The starting design is an antibody Fv that sits across the strands of UPF0237 protein N3C_1854, with its heavy chain covering most of the site and its light chain reaching the neighbouring helices. All structures and outcomes described here are computed, and none is measured.

Target: MRAVITVIGKDKKGIIASVSSELSNCNINILDISQTILQEYFTMIMLVDLKEMNVNFDELIARLEAKGKELEVSIKAQHEDIFNSMHEI

Starting design: VH: EVQLVQSGAEVKKPGASVKVSCKASGYNFNIFLMHWVRQAPGQGLEWIGGILPVFGLTKYRQKFQGRVTMTADTSTSTVYMELSSLRSEDTAVYYCARIFPFPGVVLEGIDRQVWGQGTLVTVSS VL: DVQVTQSPSSLSASVGDRVTITCRSSQSVRDSNGNNDLSWYLHKPGKAPQLLIYEVSNRASGVPDRFSGSGSGTDFTLTISSLQPEDFATYYCMQDYELALTFGQGTKVEIK

Folding the sequences together gives this model.
Amino acid sequence: MRAVITVIGKDKKGIIASVSSELSNCNINILDISQTILQEYFTMIMLVDLKEMNVNFDELIARLEAKGKELEVSIKAQHEDIFNSMHEI
Amino acid sequence: EVQLVQSGAEVKKPGASVKVSCKASGYNFNIFLMHWVRQAPGQGLEWIGGILPVFGLTKYRQKFQGRVTMTADTSTSTVYMELSSLRSEDTAVYYCARIFPFPGVVLEGIDRQVWGQGTLVTVSS
Amino acid sequence: DVQVTQSPSSLSASVGDRVTITCRSSQSVRDSNGNNDLSWYLHKPGKAPQLLIYEVSNRASGVPDRFSGSGSGTDFTLTISSLQPEDFATYYCMQDYELALTFGQGTKVEIK
């Protein structure tokens, strides 16, 4: 059971650390990260493992939304069920 | 400059397959969803599916499930859409499109949509 | 799959007119973040579609105040309060609920 987490907003210190800490608090393992600066925007996309998550997905969404407001970035979590996870990268 | 360049027109018989390519340039290919949309003669736009290249994750419209396969080659910034078991109603112009899928308005100054030039696929006996 | 249906399919209007276009989805487009994933686009031949309204009512940057969106549940509306010469185009509603895109059939706005 996995999800894709997308973070985008004006670049500032501490975005990766804050988002990663929130995921750790939810007992979520990060499987892969792709991060770049698109012009002046911080962009990061993460593949995460929800197998041992200690909250439900709605609570994860609420926590990430709150973190996004704190950091002034957009954070979206999408459960892998919305993907046809049959394809290789 | 962001560009999406598609492969050329195809003529196919019913029951065959077609594979259309879409080469991206001018942006970070890996982190943006690439969608495939078709327009049959006299019809509106119809979404087929999309792919997130960095992880190879796909979503297909239910009516195409089992007939469509999308893949991405990140080394060449190219997505492919293969449609099998072609029928006459699959005759259409097929577009790749990068549609910026994320909510929030923080992305001012970034084109939210880029469309390929289209690929005519004709299915006739 | 979520379907969206626009009304009308075309209309004729004069500069200065108020124009209203409606969009109905076959089911709720409220995503897991609580946003309604319904957008409005302007499309002119030979040009890329232009985002006007996202998440029902939020005007995209650079889009004039005369464009507004509203709606709830499954019923959504684009309003152009005072039509300008540059507004003659085809308008699409689009939903991107859980990354599945569905376009309305389009509404062509023509000069009277």
């Amino acid at each position: 059971m996995r999800a894709v987490i997308t973070v985008i907003g004006k670049d500032k210190k501490g975005i990766i650390a804050s988002v990663s800490s929130e995921l750790s608090n939810c007992n979520i393992n990060i499987l892969d990260i792709s991060q770049t600066i698109l012009q002046e925007y911080f962009t990061m996309i993460m593949l995460v493992d929800l197998k041992e998550m200690n909250v439900n997905f709605d609570e994860l969404i609420a926590r990430l939304e709150a973190k996004g407001k704190e950091l002034e970035v957009s954070i979206k979590a999408q459960h892998e069920d919305i993907f046809n996870s049959m394809h290789e990268i | 400059e962001v560009q999406l360049v598609q492969s050329g027109a195809e003529v196919k018989k019913p029951g065959a397959s077609v594979k259309v390519s879409c080469k991206a340039s001018g942006y970070n290919f890996n982190i943006f969803l690439m969608h495939w949309v078709r327009q049959a003669p006299g019809q509106g736009l119809e979404w087929i599916g999309g792919i997130l290249p960095v992880f190879g994750l796909t979503k297909y419209r239910q009516k195409f499930q089992g007939r469509v396969t999308m893949t991405a080659d990140t080394s060449t910034s190219t997505v492919y859409m293969e449609l099998s078991s072609l029928r006459s109603e699959d005759t259409a112009v097929y577009y790749c499109a990068r549609i910026f899928p994320f909510p929030g308005v923080v992305l001012e100054g970034i084109d939210r949509q880029v469309w390929g030039q289209g690929t005519l696929v004709t299915v006739s006996s | 799959d979520v379907q969206v249906t626009q009304s009308p399919s075309s209309l004729s209007a004069s500069v200065g007119d108020r124009v209203t276009i409606t969009c109905r989805s076959s089911q709720s487009v409220r995503d897991s973040n609580g946003n309604n994933d319904l957008s409005w686009y302007l499309h002119k031949p030979g040009k890329a579609p232009q985002l006007l309204i996202y998440e029902v009512s939020n005007r995209a940057s650079g889009v004039p105040d005369r464009f507004s969106g509203s709606g709830s549940g499954t019923d959504f509306t684009l309003t152009i309060s005072s039509l300008q010469p540059e507004d003659f185009a085809t308008y699409y509603c689009m939903q991107d609920y859980e990354l599945a895109l569905t376009f309305g059939q389009g509404t062509k706005v023509e000069i009277k």

Numbering is sequential along each chain and follows no antibody scheme. Binder residues are marked heavy or light, and unmarked residues belong to the target.

Heavy I31 in CDR-H1 and heavy L52, V54 and F55 in CDR-H2 gather around the target's I45. CDR-H3 covers T6, I8, L38 and Y41, with backbone hydrogen bonds to Y41 and S74. The backbone of heavy T58 and Y60 bonds to the target's N84, while light L99 rests against Q78, I82 and F83.

The first mutant combines heavy V54->G with heavy I110->W and ranks level with the start. Glycine gives up the valine's contact with I45, and in CDR-H3 the tryptophan keeps L38 but loses Y41. New packing elsewhere, including heavy V105 against Y41, may compensate. The start remains the running best.

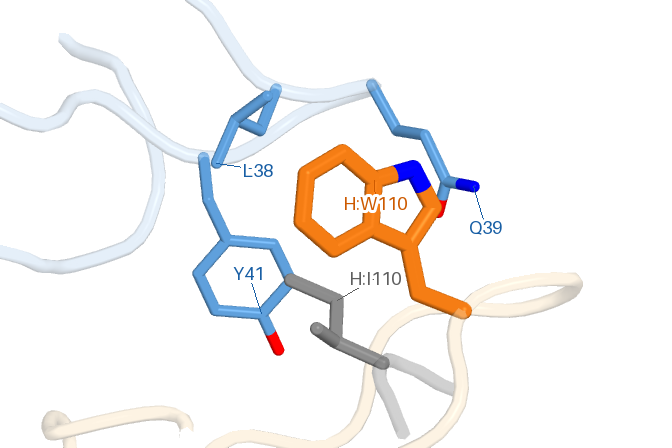
Heavy I110->W is shown with L38, Q39 and Y41, the old side chain in gray, the new one in orange and the target residues in blue. Dashes in these pictures mark polar contacts in a single prediction; the text goes by what most predictions agree on, which may be fewer bonds.

Heavy I31->Y with heavy F102->W makes no appreciable difference by the score. The tyrosine retains the isoleucine's contacts with T43 and I45, extends along S34 to T36, and hydrogen-bonds to S34 and the backbone of Q35. In CDR-H3, tryptophan adds I8 to the phenylalanine's contact with T6. The contacts do not explain why these additions bring no benefit, and neither substitution is kept.

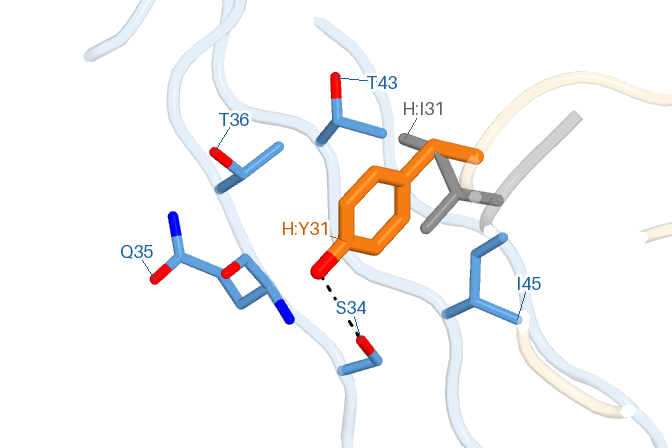
Heavy I31->Y is shown beside target S34, Q35, T36, T43 and I45.

With heavy F32->I and heavy F55->L, the ranking again stays about the same. The isoleucine in CDR-H1 leaves L38 and only grazes T43. The leucine loses the ring's packing on D32, I45, M46 and L47, making a backbone hydrogen bond to H87 instead. Heavy F100 picks up L38 and heavy K59 bonds to the backbone of I82, which may offset the losses. The running best is unchanged.

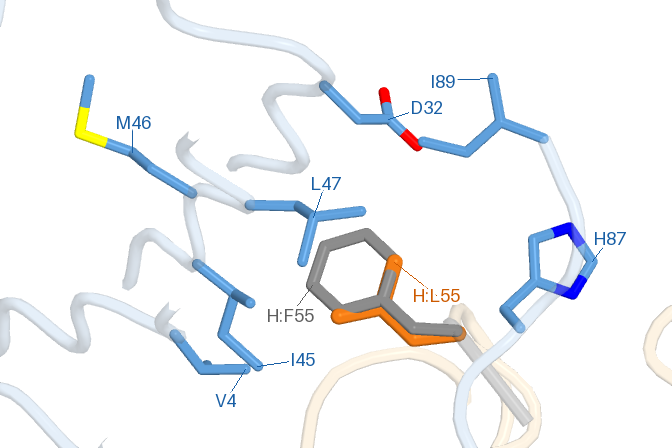
Heavy F55->L appears among target V4, D32, I45, M46, L47, H87 and I89.

Heavy V105->I and heavy V106->W, neighbours in CDR-H3, make the modelled interaction stronger. Heavy V105 has no lasting contact, whereas isoleucine, one carbon larger, reaches T6, I8, S74 and K76 on the strands. The tryptophan loses a backbone hydrogen bond to Y41 and finds no steady partner. Elsewhere, heavy F102 reaches I45 and light D31 forms a salt bridge with K76. The isoleucine's packing is a plausible source of the gain, though it is not tested alone. Both substitutions enter the running best.

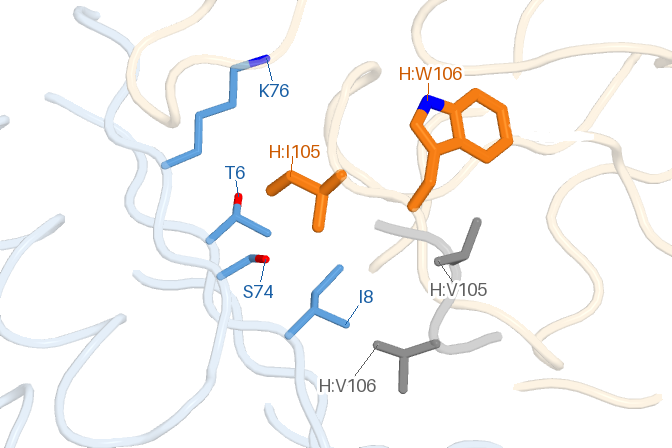
Heavy V105->I and heavy V106->W are shown with target T6, I8, S74 and K76, with the old binder laid onto the new pose.

A mutant carrying heavy L57->T and light S32->L ranks far worse. In the running best, heavy L57 in CDR-H2 lies against F83 and M86, and light S32 in CDR-L1 touches I61. The mutant cannot be placed reliably on the target, so its contacts are unknown. A short, polar threonine may cover the hydrophobic patch poorly, or leucine may crowd the helix at I61. Both are discarded.

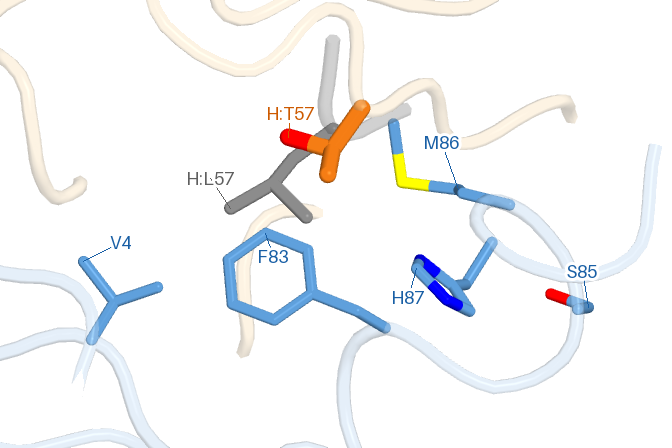
Heavy L57->T is drawn with target V4, F83, S85, M86 and H87.

Heavy I31->N together with light N33->D is superior by the score. Where isoleucine simply rests on I45, asparagine keeps that contact, adds S34 and T36, and hydrogen-bonds to both the side chain and the backbone of S34. An amide can donate and accept hydrogen bonds, which suits this polar stretch of strand. In CDR-L1, light N33 only brushes E65, I75 and K76, and its replacement brings a negative charge close to E65. That looks unfavourable, so the heavy substitution is the likelier contributor. Both are carried forward.

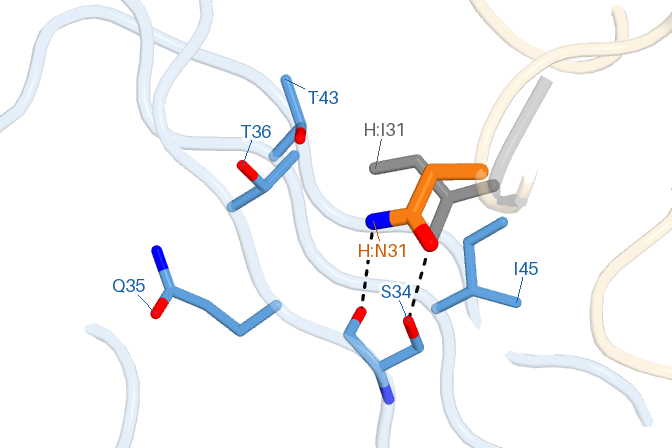
Heavy I31->N is shown against target S34, Q35, T36, T43 and I45.

After heavy N31->L and heavy I105->V, the modelled interaction gets weaker. Leucine is close to asparagine in size and still touches S34, T36 and I45, but its side chain cannot hydrogen-bond to S34. The valine keeps I8 while losing T6 and K76. Either loss could account for the result, and the running best stands.

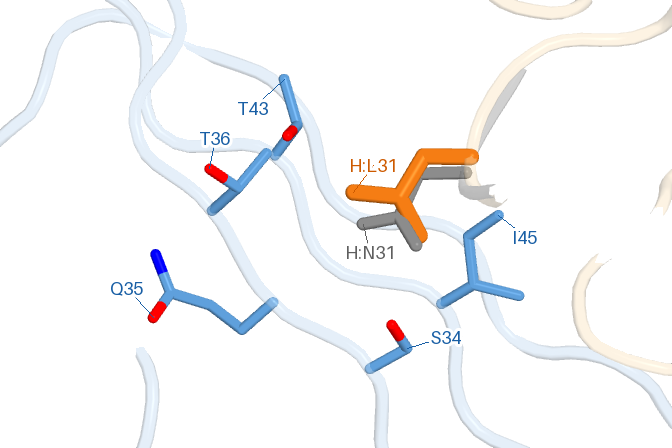
Heavy N31->L appears beside target S34, Q35, T36, T43 and I45.

Pairing heavy N28->S with heavy I105->V leaves the ranking essentially unchanged. In CDR-H1, serine settles against T36, which the asparagine scarcely reaches. The valine holds I8 and K76 but lets go of T6. Neither is adopted, although this tolerance of valine suggests that the previous mutant suffers mainly from its lost hydrogen bonds.

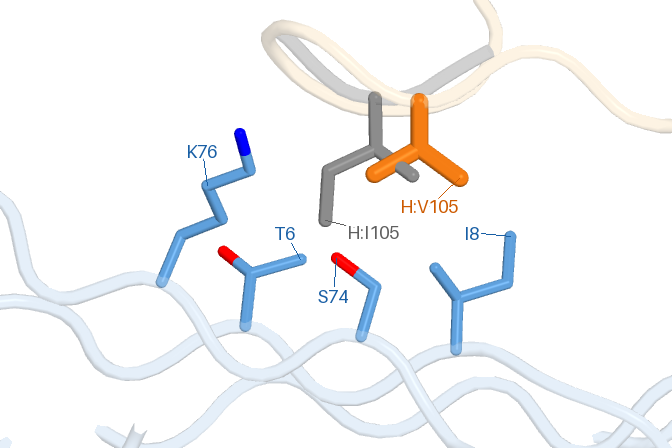
Heavy I105->V is shown with target T6, I8, S74 and K76.

Heavy I105->V with light E98->R is also on a par with the running best. Here valine retains the isoleucine's contacts with T6, I8 and K76. In CDR-L3, arginine packs against I82 as glutamate does and adds a salt bridge to D81. Such pairs often gain little because both charges must shed water, which may apply here. Neither substitution is kept.

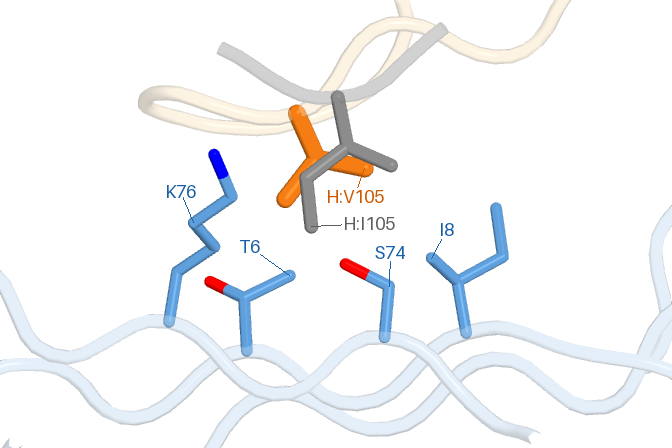
Target T6, I8, S74 and K76 are drawn around heavy I105->V in this mutant.

Heavy F55->V combined with heavy F102->N is far inferior by the score. Heavy F55 covers D32, I45, M46 and L47 and shares a backbone hydrogen bond with H87, while heavy F102 spans T6, I8, T43 and I45. Neither replacement keeps a steady contact, and heavy L52 also comes away from I45. Removing both rings probably uncovers too much of the largely hydrophobic strand surface. Their shares cannot be separated, and the earlier mutant with heavy L55 loses that position's packing without penalty. The pair is dropped.

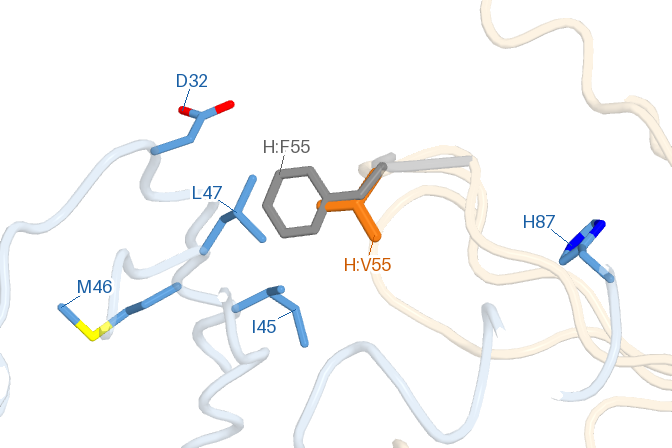
Heavy F55->V is shown with target D32, I45, M46, L47 and H87.

Heavy N31->I and heavy I105->V, both returns to starting residues, rank worse than the running best. The isoleucine touches only I45, with no hydrogen bonds to S34, and the valine retains only K76. Since that valine is tolerated in the mutants that keep heavy N31, the comparison again points to the asparagine, which stays in place along with heavy I105.

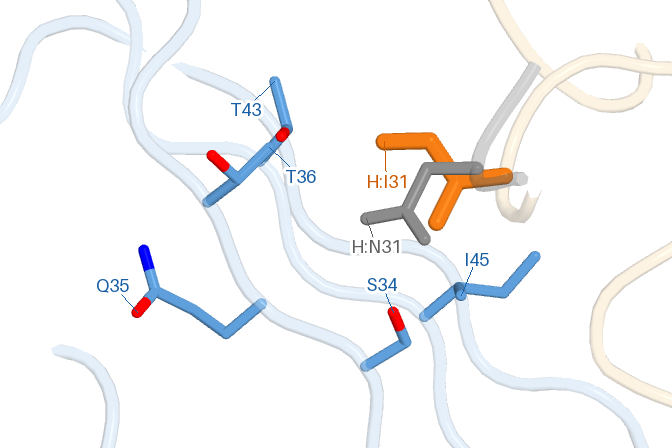
Heavy N31->I is drawn beside target S34, Q35, T36, T43 and I45.

Heavy G56->I and heavy K59->Q, both in CDR-H2, leave the modelled interaction about as strong as before. Glycine only skims S85, M86 and H87, and the isoleucine bonds to S85 through its backbone. Glutamine preserves the lysine's hydrogen bond to the backbone of I82 but loses its packing there. These modest exchanges appear to balance, and neither is carried forward.

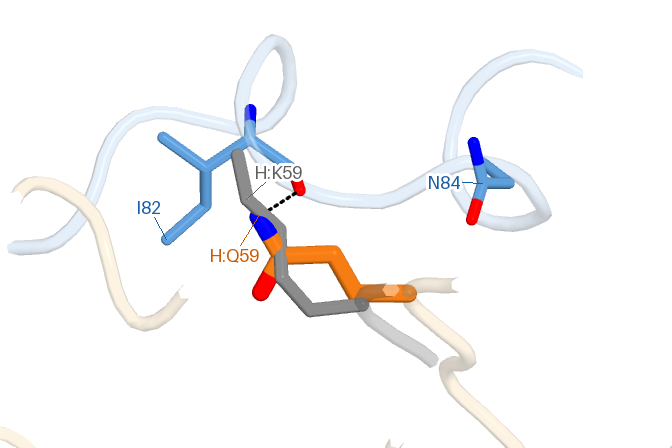
Heavy K59->Q appears with target I82 and N84.

The CDR-H3 mutant with heavy P103->K and heavy I110->M is inferior by the score. Proline lightly touches T6, K76 and Q78, whereas lysine only grazes K76. Methionine keeps L38 but loses the isoleucine's contacts with Q39 and Y41, and heavy F102 shifts from I8 toward V4 and Q78. Tryptophan at heavy 110 also loses Y41 without a net penalty, so the cost may instead come from loosening the loop or placing a positive charge near K76. Both substitutions are set aside.

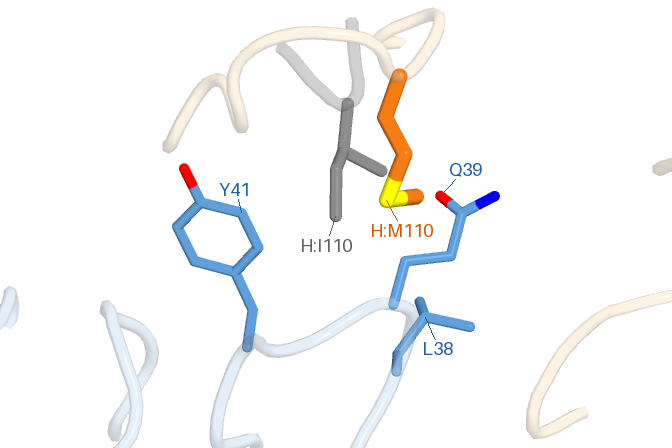
Heavy I110->M is shown next to target L38, Q39 and Y41.

With heavy L52->N and light E98->R, the design ranks far worse. The original residues lie against I45 and I82 respectively, but the mutant yields no trustworthy pose for comparison. Because the same arginine is tolerated earlier, suspicion falls on the asparagine, which would put a polar amide against hydrophobic I45. The running best is retained.

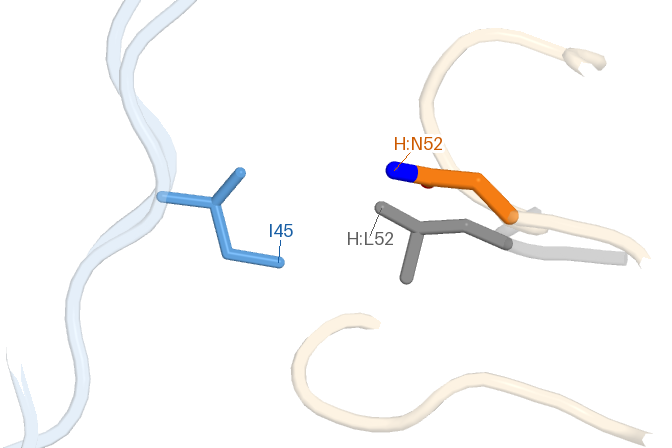
Heavy L52->N is shown with target I45, with the mutant laid onto the earlier design's pose.

Heavy V54->Y with heavy W106->V makes the modelled interaction stronger. Heavy V54 hardly reaches S34 and I45, whereas the longer tyrosine packs against D32 and S34 and hydrogen-bonds to D32, whose carboxylate suits a hydroxyl donor. Restoring valine at heavy 106 recovers the backbone hydrogen bond to Y41. Either change may contribute, even as heavy K59 loses packing on I82 and heavy I105 loses T6. Both are kept.

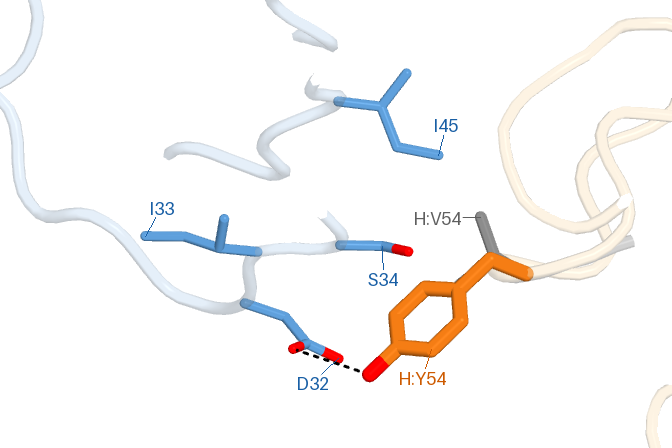
Heavy V54->Y is drawn with target D32, I33, S34 and I45.

This mutant is the best overall, ranking far better than the start, with a confidently predicted interface. It differs from the start by heavy I31->N, heavy V54->Y, heavy V105->I and light N33->D. In its model, light D33 joins light D31 in pairing with K76, although it remains near the like charge of E65.

Final design: VH: EVQLVQSGAEVKKPGASVKVSCKASGYNFNNFLMHWVRQAPGQGLEWIGGILPYFGLTKYRQKFQGRVTMTADTSTSTVYMELSSLRSEDTAVYYCARIFPFPGIVLEGIDRQVWGQGTLVTVSS VL: DVQVTQSPSSLSASVGDRVTITCRSSQSVRDSDGNNDLSWYLHKPGKAPQLLIYEVSNRASGVPDRFSGSGSGTDFTLTISSLQPEDFATYYCMQDYELALTFGQGTKVEIK

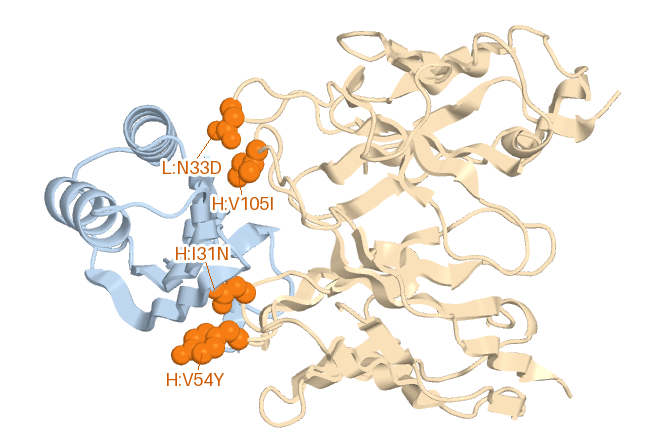
The whole final complex is shown with the target in pale blue, the binder in pale orange and the side chains that differ from the start as orange spheres.

The predictions favor a binder that covers the target's strands with hydrophobic side chains and meets their polar residues with well-placed hydrogen bonds. In the best design, heavy L52 and F55 cover the I45 region, heavy F102 and I105 cover the area around I8, and heavy I110 lies on L38 and Y41. Heavy L57 and light L99 extend this nonpolar contact to F83. At heavy 31, the preference is for a compact amide that bonds to both the side chain and backbone of S34, since the tyrosine mutant shows no gain despite hydrogen bonds of its own. Tyrosine at heavy 54, facing D32, is favored together with valine at heavy 106, and acidic CDR-L1 residues are accommodated beside K76.

The changes to avoid, each judged from paired substitutions, are aliphatic residues at heavy 31, small polar residues at heavy 52, 57 or 102, and the joint loss of the rings at heavy 55 and 102. Leucine at light 32 and the pairing of heavy K103 with heavy M110 are also suspect. Extra bulk or an added salt bridge does not reliably improve the ranking, so the predictions favor matching each side chain to the surface it faces.